The target is an HPr-rel-A system PqqD family protein from Gammaproteobacteria.

Target sequence: MDDSERLPRRAVLARLAISESGFVFDPTTGHSFIVNETGLVVLRRLQAGSPMRDLIVTLQDDYDAAPAELERDVLEFVGSLRKLVDAQ

Starting nanobody, numbered sequentially along the chain: QVQLVESGGGLVQAGGSLRLSCAASGFKNEIDRMAWYRQAPGKEREWVAAIIVESGTKRYADSVKGRFTISRDNAKNTVYLQMNSLKPEDTAVYYCNVLEIETPMLLRIYWGQGTQVTVSA

Predicted complex (target, then binder):
Amino acid sequence: MDDSERLPRRAVLARLAISESGFVFDPTTGHSFIVNETGLVVLRRLQAGSPMRDLIVTLQDDYDAAPAELERDVLEFVGSLRKLVDAQ
Amino acid sequence: QVQLVESGGGLVQAGGSLRLSCAASGFKNEIDRMAWYRQAPGKEREWVAAIIVESGTKRYADSVKGRFTISRDNAKNTVYLQMNSLKPEDTAVYYCNVLEIETPMLLRIYWGQGTQVTVSA
Repeated sequence: MDDSERLPRRAVLARLAISESGFVFDPTTGHSFIVNETGLVVLRRLQAGSPMRDLIVTLQDDYDAAPAELERDVLEFVGSLRKLVDAQ
Repeated sequence: QVQLVESGGGLVQAGGSLRLSCAASGFKNEIDRMAWYRQAPGKEREWVAAIIVESGTKRYADSVKGRFTISRDNAKNTVYLQMNSLKPEDTAVYYCNVLEIETPMLLRIYWGQGTQVTVSA
């Protein structure tokens, strides 16, 4: 339930180079990846310090998606992001 | 482990043809698209062509449209670039690029090591 154990650390999020097109580069790990429009919104909100619950509610309003499906997609995205950027 | 192996580069006279191949293996998830990029000496890497795996849709940069054809062998997970009517300005290292669907919101980027294409006047 608590976001702090599932999210990448703020310092890790802050180091990412993110383009408007969704291209992301992590200079520490050397990994590159692409996020879609929704993923870019999630990533920017996480960089700004938004709790995961708040950003999920905002996305549900904007995208009119099934709440459980959207939450699952966000959690899956954050999990994969953490694996890609967490070098320790 | 993921591997991208390009082949088919070489030296050819202007007006000639070459066919590049990229054998892709080791992916655990579905592939979103396969593409070719190129980088000429002193220039930035530029997109050349792509094929969207799900739809089969093919797209080309204006500079190669009508001369280059991208295709994919579904059975072997191999992408090809047929290059006809080659020009000296097509001289570059050609790179295979694959986007893997890691999650619905995240695509992983993979690059090959590149294959040299040299077109002499």

All structures and binding effects described here come from computation rather than experiment.

Q: The starting nanobody is the first template, the design each mutant is built on and compared with. Its CDR3 residue L106 rests against target F33, F77 and L84. What does L106I do?

A: Computed binding goes down sharply, and no reliable bound structure emerges. Isoleucine is just as hydrophobic as leucine, but it branches at the beta carbon, next to the backbone, which probably fits this site poorly.

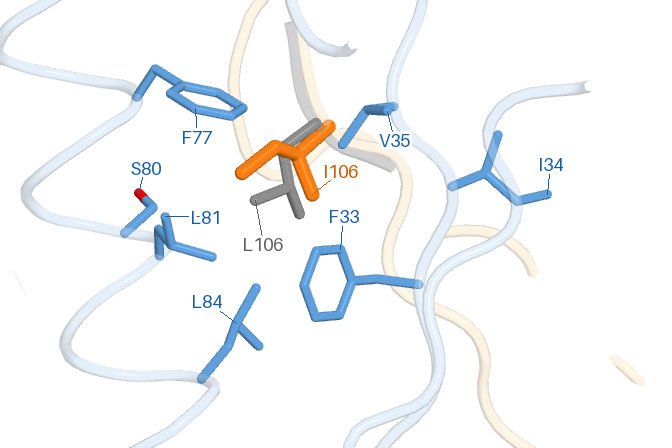
L106I beside target F33, F77 and L84, with the old side chain gray, the new one orange and target residues blue. Each close-up shows one of several predicted models, with close polar atoms joined by dashes; the discussion ignores those that don't recur across predictions.

Q: In CDR3, P104 hydrogen-bonds through its backbone to target N36, while L106 meets target F33, F77 and L84. How does P104A/L106M fare?

A: It brings a predicted gain and becomes the template. A104 keeps the hydrogen bond, and M106 adds target S80 and L81 to leucine's contacts. Flexible, unbranched methionine may settle further between strand and helix, though this pair alone cannot assign the credit.

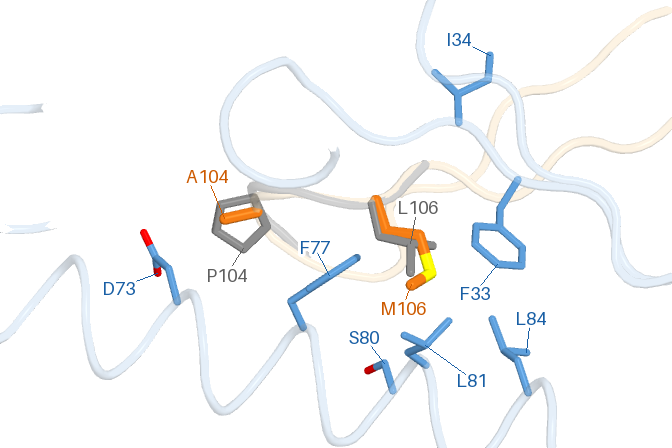
L106M and P104A with target F33, D73, F77, S80, L81 and L84.

Q: CDR3's T103 lies against E76 and F77 on a target helix. R108, in the same loop, hydrogen-bonds to target H31 and touches L84. What follows from T103K/R108L?

A: A large predicted loss. K103 keeps only E76, and L108 keeps only L84. Binder E102 gains a hydrogen bond to target S80, but binder I109 loses its backbone bond to target S32. Either substitution could be responsible.

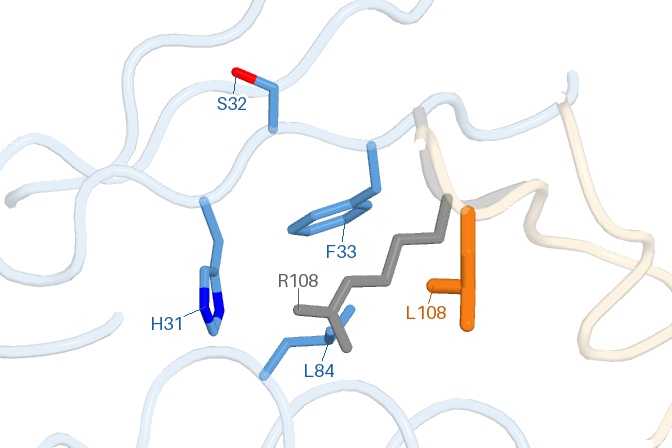
R108L near target H31, S32, F33 and L84.

Q: What about T103Q alone, replacing the threonine that contacts target E76 and F77?

A: This mutant is expected to reduce affinity. Q103 retains both contacts and even adds a hydrogen bond to the backbone of target D73, so the contacts do not explain the result. Compact threonine may simply be easier to hold in place than a long, flexible side chain.

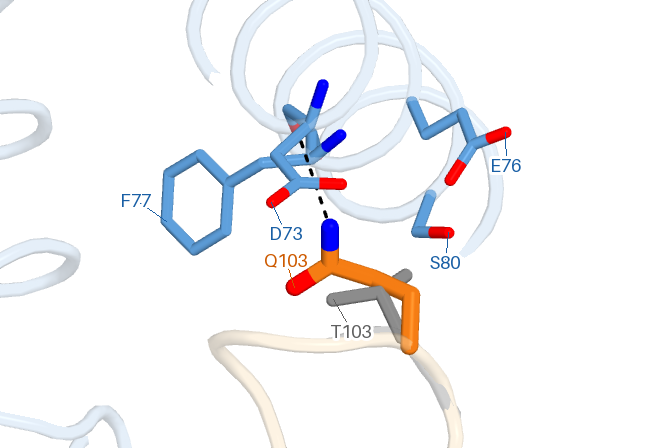
T103Q with target D73, E76, F77 and S80.

Q: The template's M106 reaches target F33, F77, S80, L81 and L84. What is the effect of M106V?

A: Computed binding drops steeply, leaving no dependable model of the complex. Valine is beta-branched like isoleucine and shorter still, so it probably cannot reach into this largely hydrophobic pocket.

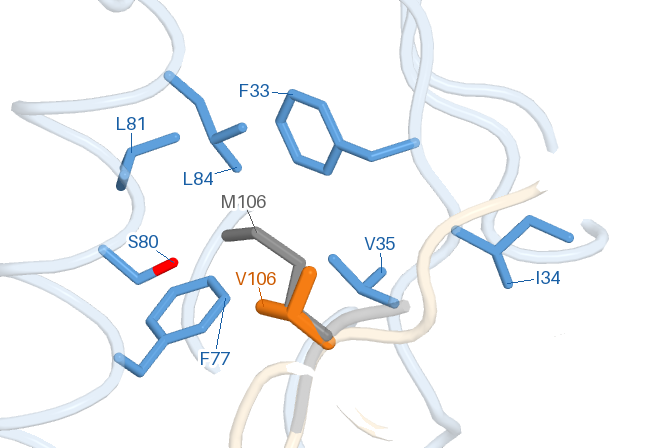
M106V amid target F33, F77, S80, L81 and L84.

Q: M106 occupies that pocket, while CDR3's I109 covers target F23, S32, F33 and I34 and forms a backbone hydrogen bond with S32. What happens with M106W/I109S?

A: The predicted loss is large. W106 keeps methionine's partners and adds target V35, but S109 only grazes target I34. Contacts shift along the loop, with binder T103 leaving target F77 and binder R108 leaving L84. Tryptophan may crowd the pocket, serine may leave the target's strands uncovered, or both.

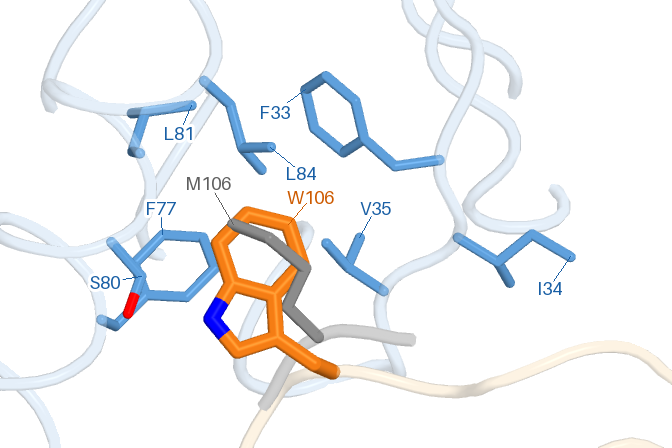
M106W with target F33, V35, F77, S80, L81 and L84.

Q: M105 in CDR3 shares a backbone hydrogen bond with target N36 and nestles among N36, T38, G39, D73, V74 and F77. How does M105T compare?

A: It is expected to reduce affinity greatly, and the model finds no convincing bound arrangement. Target G39 has no side chain, which likely leaves a hollow that methionine can fill and short, polar threonine cannot.

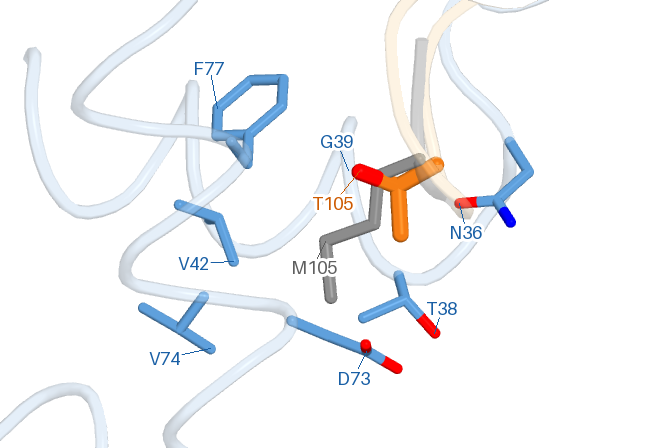
M105T near target N36, T38, G39, D73, V74 and F77.

Q: M106 lies between target F33 and the helix bearing F77, and its CDR3 neighbor L107 pairs backbone to backbone with target I34. What does M106I/L107Q do?

A: Computed binding goes far down. Q107 preserves the backbone bond, but I106 misses target S80 and L81, and binder T103 loses target F77. This agrees with the earlier trouble with beta branching at 106, although glutamine may contribute.

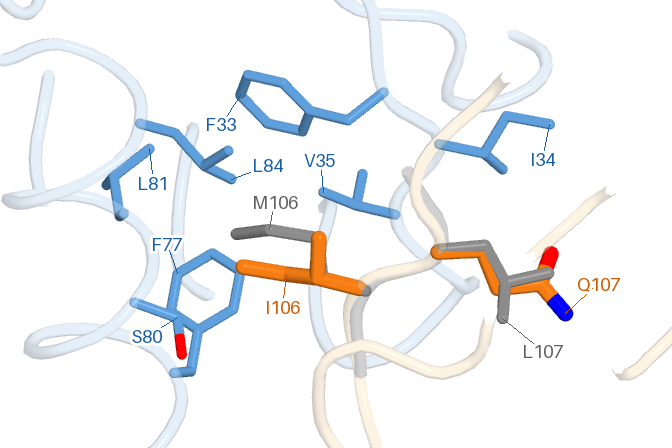
M106I and L107Q with target F33, I34, F77, S80, L81 and L84.

Q: The nanobody's D32, in CDR1, has no lasting contact with the target. R108 hydrogen-bonds to target H31 and touches L84. What comes of D32Y/R108V?

A: Computed binding goes up, and both substitutions enter the template. Y32 also makes no lasting contact, while V108 keeps L84 and gives up the hydrogen bond. The contacts offer no clear explanation. Valine might favor an extended backbone alongside the target's strand, or tyrosine might act indirectly.

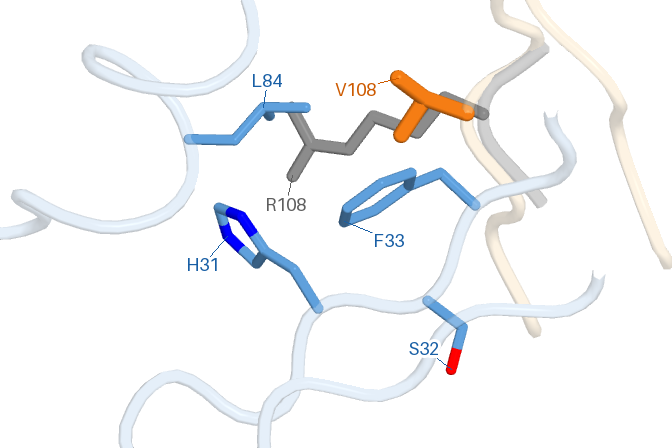
R108V beside target H31, S32, F33 and L84.

Q: Within CDR3, L99 leans on target I34, and the backbone of A104 bonds to target N36. What is the result of L99G/A104G?

A: Affinity is expected to fall substantially. G104 keeps its hydrogen bond, but G99 no longer holds I34. Lost hydrophobic packing is one plausible cause, and another is that two glycines make the loop too floppy.

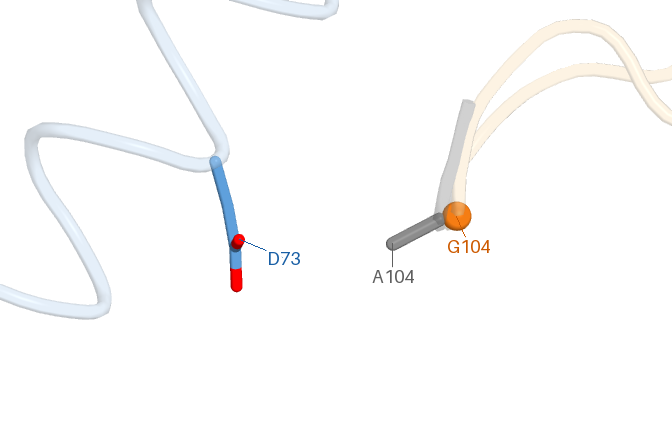
A104G near target D73.

Q: E102 in CDR3 sits against S80 on the target helix. What does the charge reversal E102R do?

A: It is expected to enhance affinity, and R102 joins the template. Arginine only brushes target S80 and L84, so direct packing does not account for the gain. A positive charge may suit a helix carrying acidic D73 and E76, though no salt bridge appears.

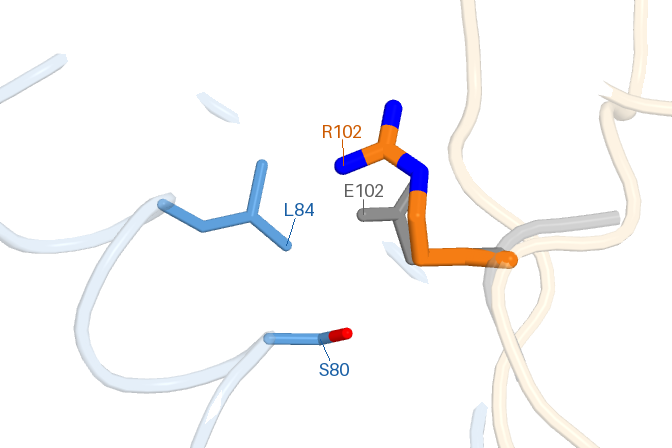
E102R with target S80 and L84.

Q: Both L99 and L107 meet target I34, the first by packing and the second through a backbone hydrogen bond. How does L99P/L107S fare?

A: The outcome is a heavy predicted loss. S107 keeps the bond, but P99 loses I34. Binder M105 stops packing against target N36, and binder M106 trades target L81 for V35. Proline may distort the base of the loop, though serine's share cannot be separated out.

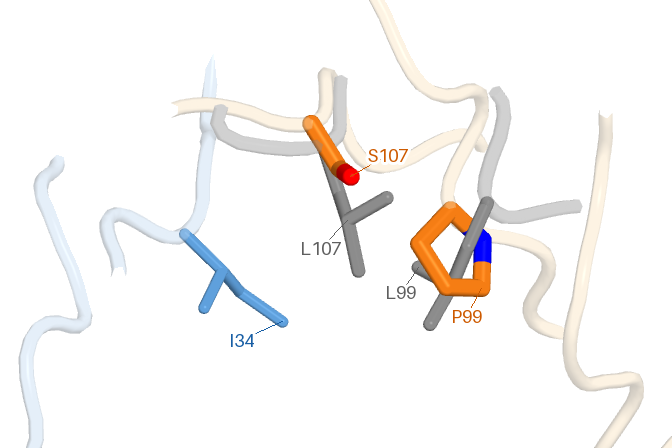
L107S and L99P around target I34.

Q: L99 contacts target I34, and the template's V108 contacts target L84. What happens with L99F/V108A?

A: Computed binding goes down. F99 still meets I34, whereas A108 loses L84 and only skims target S32 and F33. Binder R102 now packs against L84 and hydrogen-bonds to target S80, without making up the difference. Alanine may be too small, or phenylalanine too bulky.

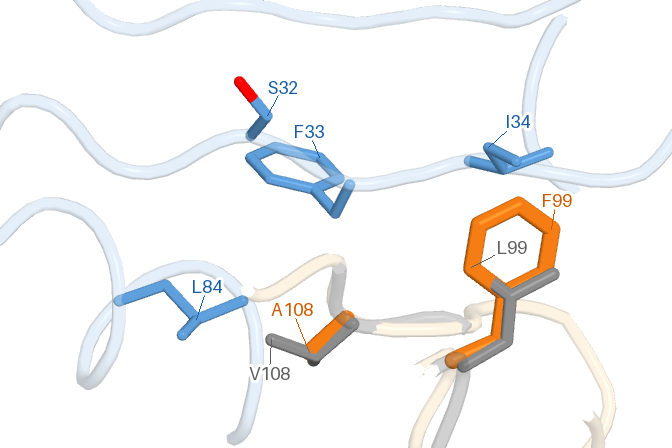
V108A and L99F with target S32, F33, I34 and L84.

Q: A104 hydrogen-bonds to target N36 through its backbone. What does A104P, a return to the starting residue, do?

A: Computed binding is essentially unchanged, and the template keeps alanine. Proline makes the same bond, so either residue appears to serve. This suggests that the earlier predicted gain from P104A/L106M came mainly from methionine.

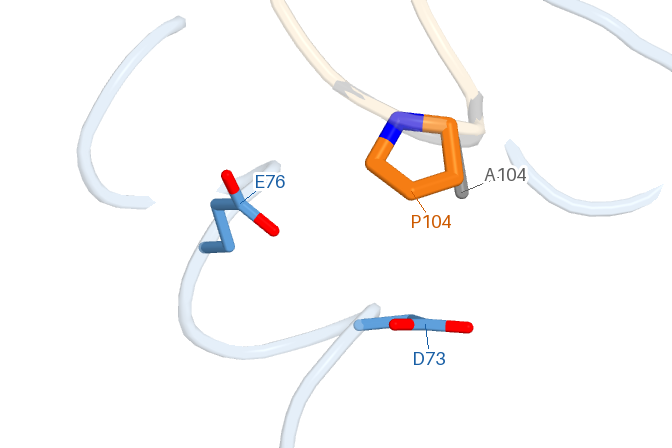
A104P near target D73 and E76.

Q: M105 bonds to the backbone of target N36 and is surrounded by target residues including G39, D73, V74 and F77. What is the effect of M105K?

A: A severe predicted loss follows, with no trustworthy structure for the complex. Lysine has a reach similar to methionine's, but burying its charge near V74 and F77 is probably costly, even with D73 close by. Together with M105T, this suggests that the site needs both length and nonpolar character.

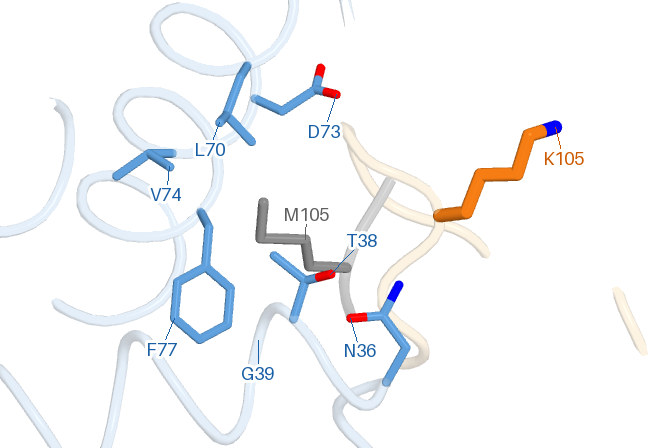
M105K laid onto the template's pose, with target N36, T38, G39, D73, V74 and F77.

Q: L107 engages target I34 through a backbone hydrogen bond. How does L107Y compare?

A: Tyrosine is expected to reduce affinity. It keeps the bond and adds packing against I34, so the contacts leave the loss unexplained. Leucine may be better at supporting the shape of the loop.

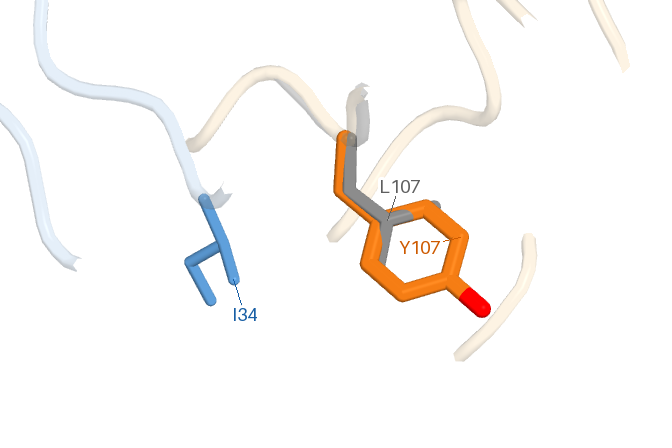
L107Y next to target I34.

Q: V108 touches target L84 and sits between L107 and I109, which both bond to the target's backbone. What does V108P do?

A: Computed binding falls a long way. P108 still touches L84, and binder R102 now packs against target S80. The cause may lie in the backbone, since proline lacks an amide hydrogen and could strain this strand-like stretch.

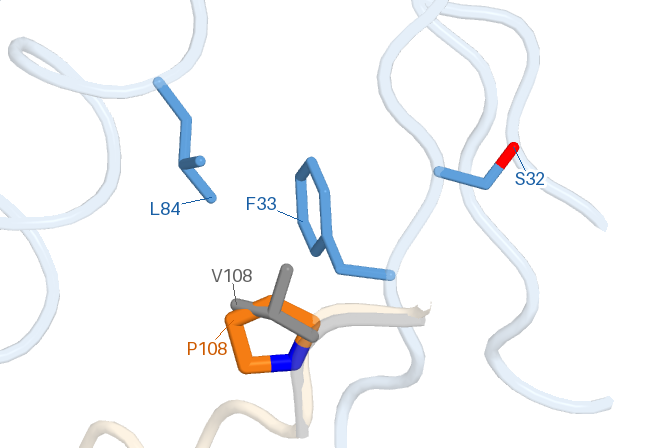
V108P with target S32, F33 and L84.

Q: L107 pairs with the backbone of target I34, and V108 rests on target L84. What follows from L107R/V108L?

A: The mutant is expected to reduce affinity markedly. Both interactions survive and binder R102 settles against target S80, so the contacts reveal no cause. Every replacement of L107 accompanies a predicted loss, but so do both mutants carrying L108, leaving either substitution suspect.

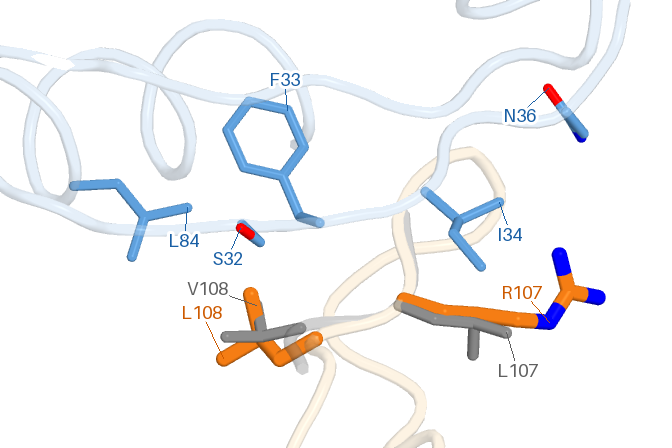
V108L and L107R with target S32, F33, I34, N36 and L84.

The best design overall carries D32Y/E102R/P104A/L106M/R108V. Its interface is confidently modelled, and it shows a large predicted gain over the starting nanobody.

Final sequence: QVQLVESGGGLVQAGGSLRLSCAASGFKNEIYRMAWYRQAPGKEREWVAAIIVESGTKRYADSVKGRFTISRDNAKNTVYLQMNSLKPEDTAVYYCNVLEIRTAMMLVIYWGQGTQVTVSA

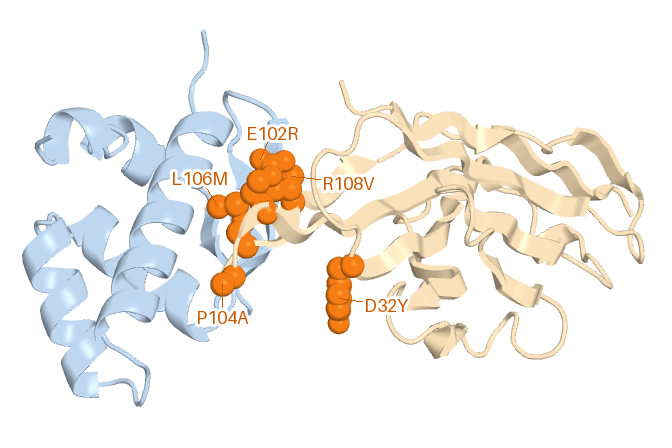
The final complex, with the target pale blue, the binder pale orange and side chains that differ from the start as orange spheres.

Against this target, the predictions favor a CDR3 that hydrogen-bonds through its backbone to target S32, I34 and N36 while placing two long, flexible, nonpolar side chains against the helices. Binder M105 fits beside target G39, V74 and F77, and M106 fits among F33, F77, S80, L81 and L84. Around these anchors, the favored binder residues are compact threonine at 103, leucine at 107, and alanine or proline at 104. Arginine is preferred to glutamate at 102. Hydrophobic L99, V108 and I109 cover target I34, L84 and F23 respectively, although the evidence for them comes mostly from paired substitutions, as it does entirely for binder Y32.

The predictions argue against short polar or charged residues at 105, beta branching at 106, glutamine at 103, tyrosine at 107 and proline at 108. An added contact or hydrogen bond is not by itself a sign of better computed binding.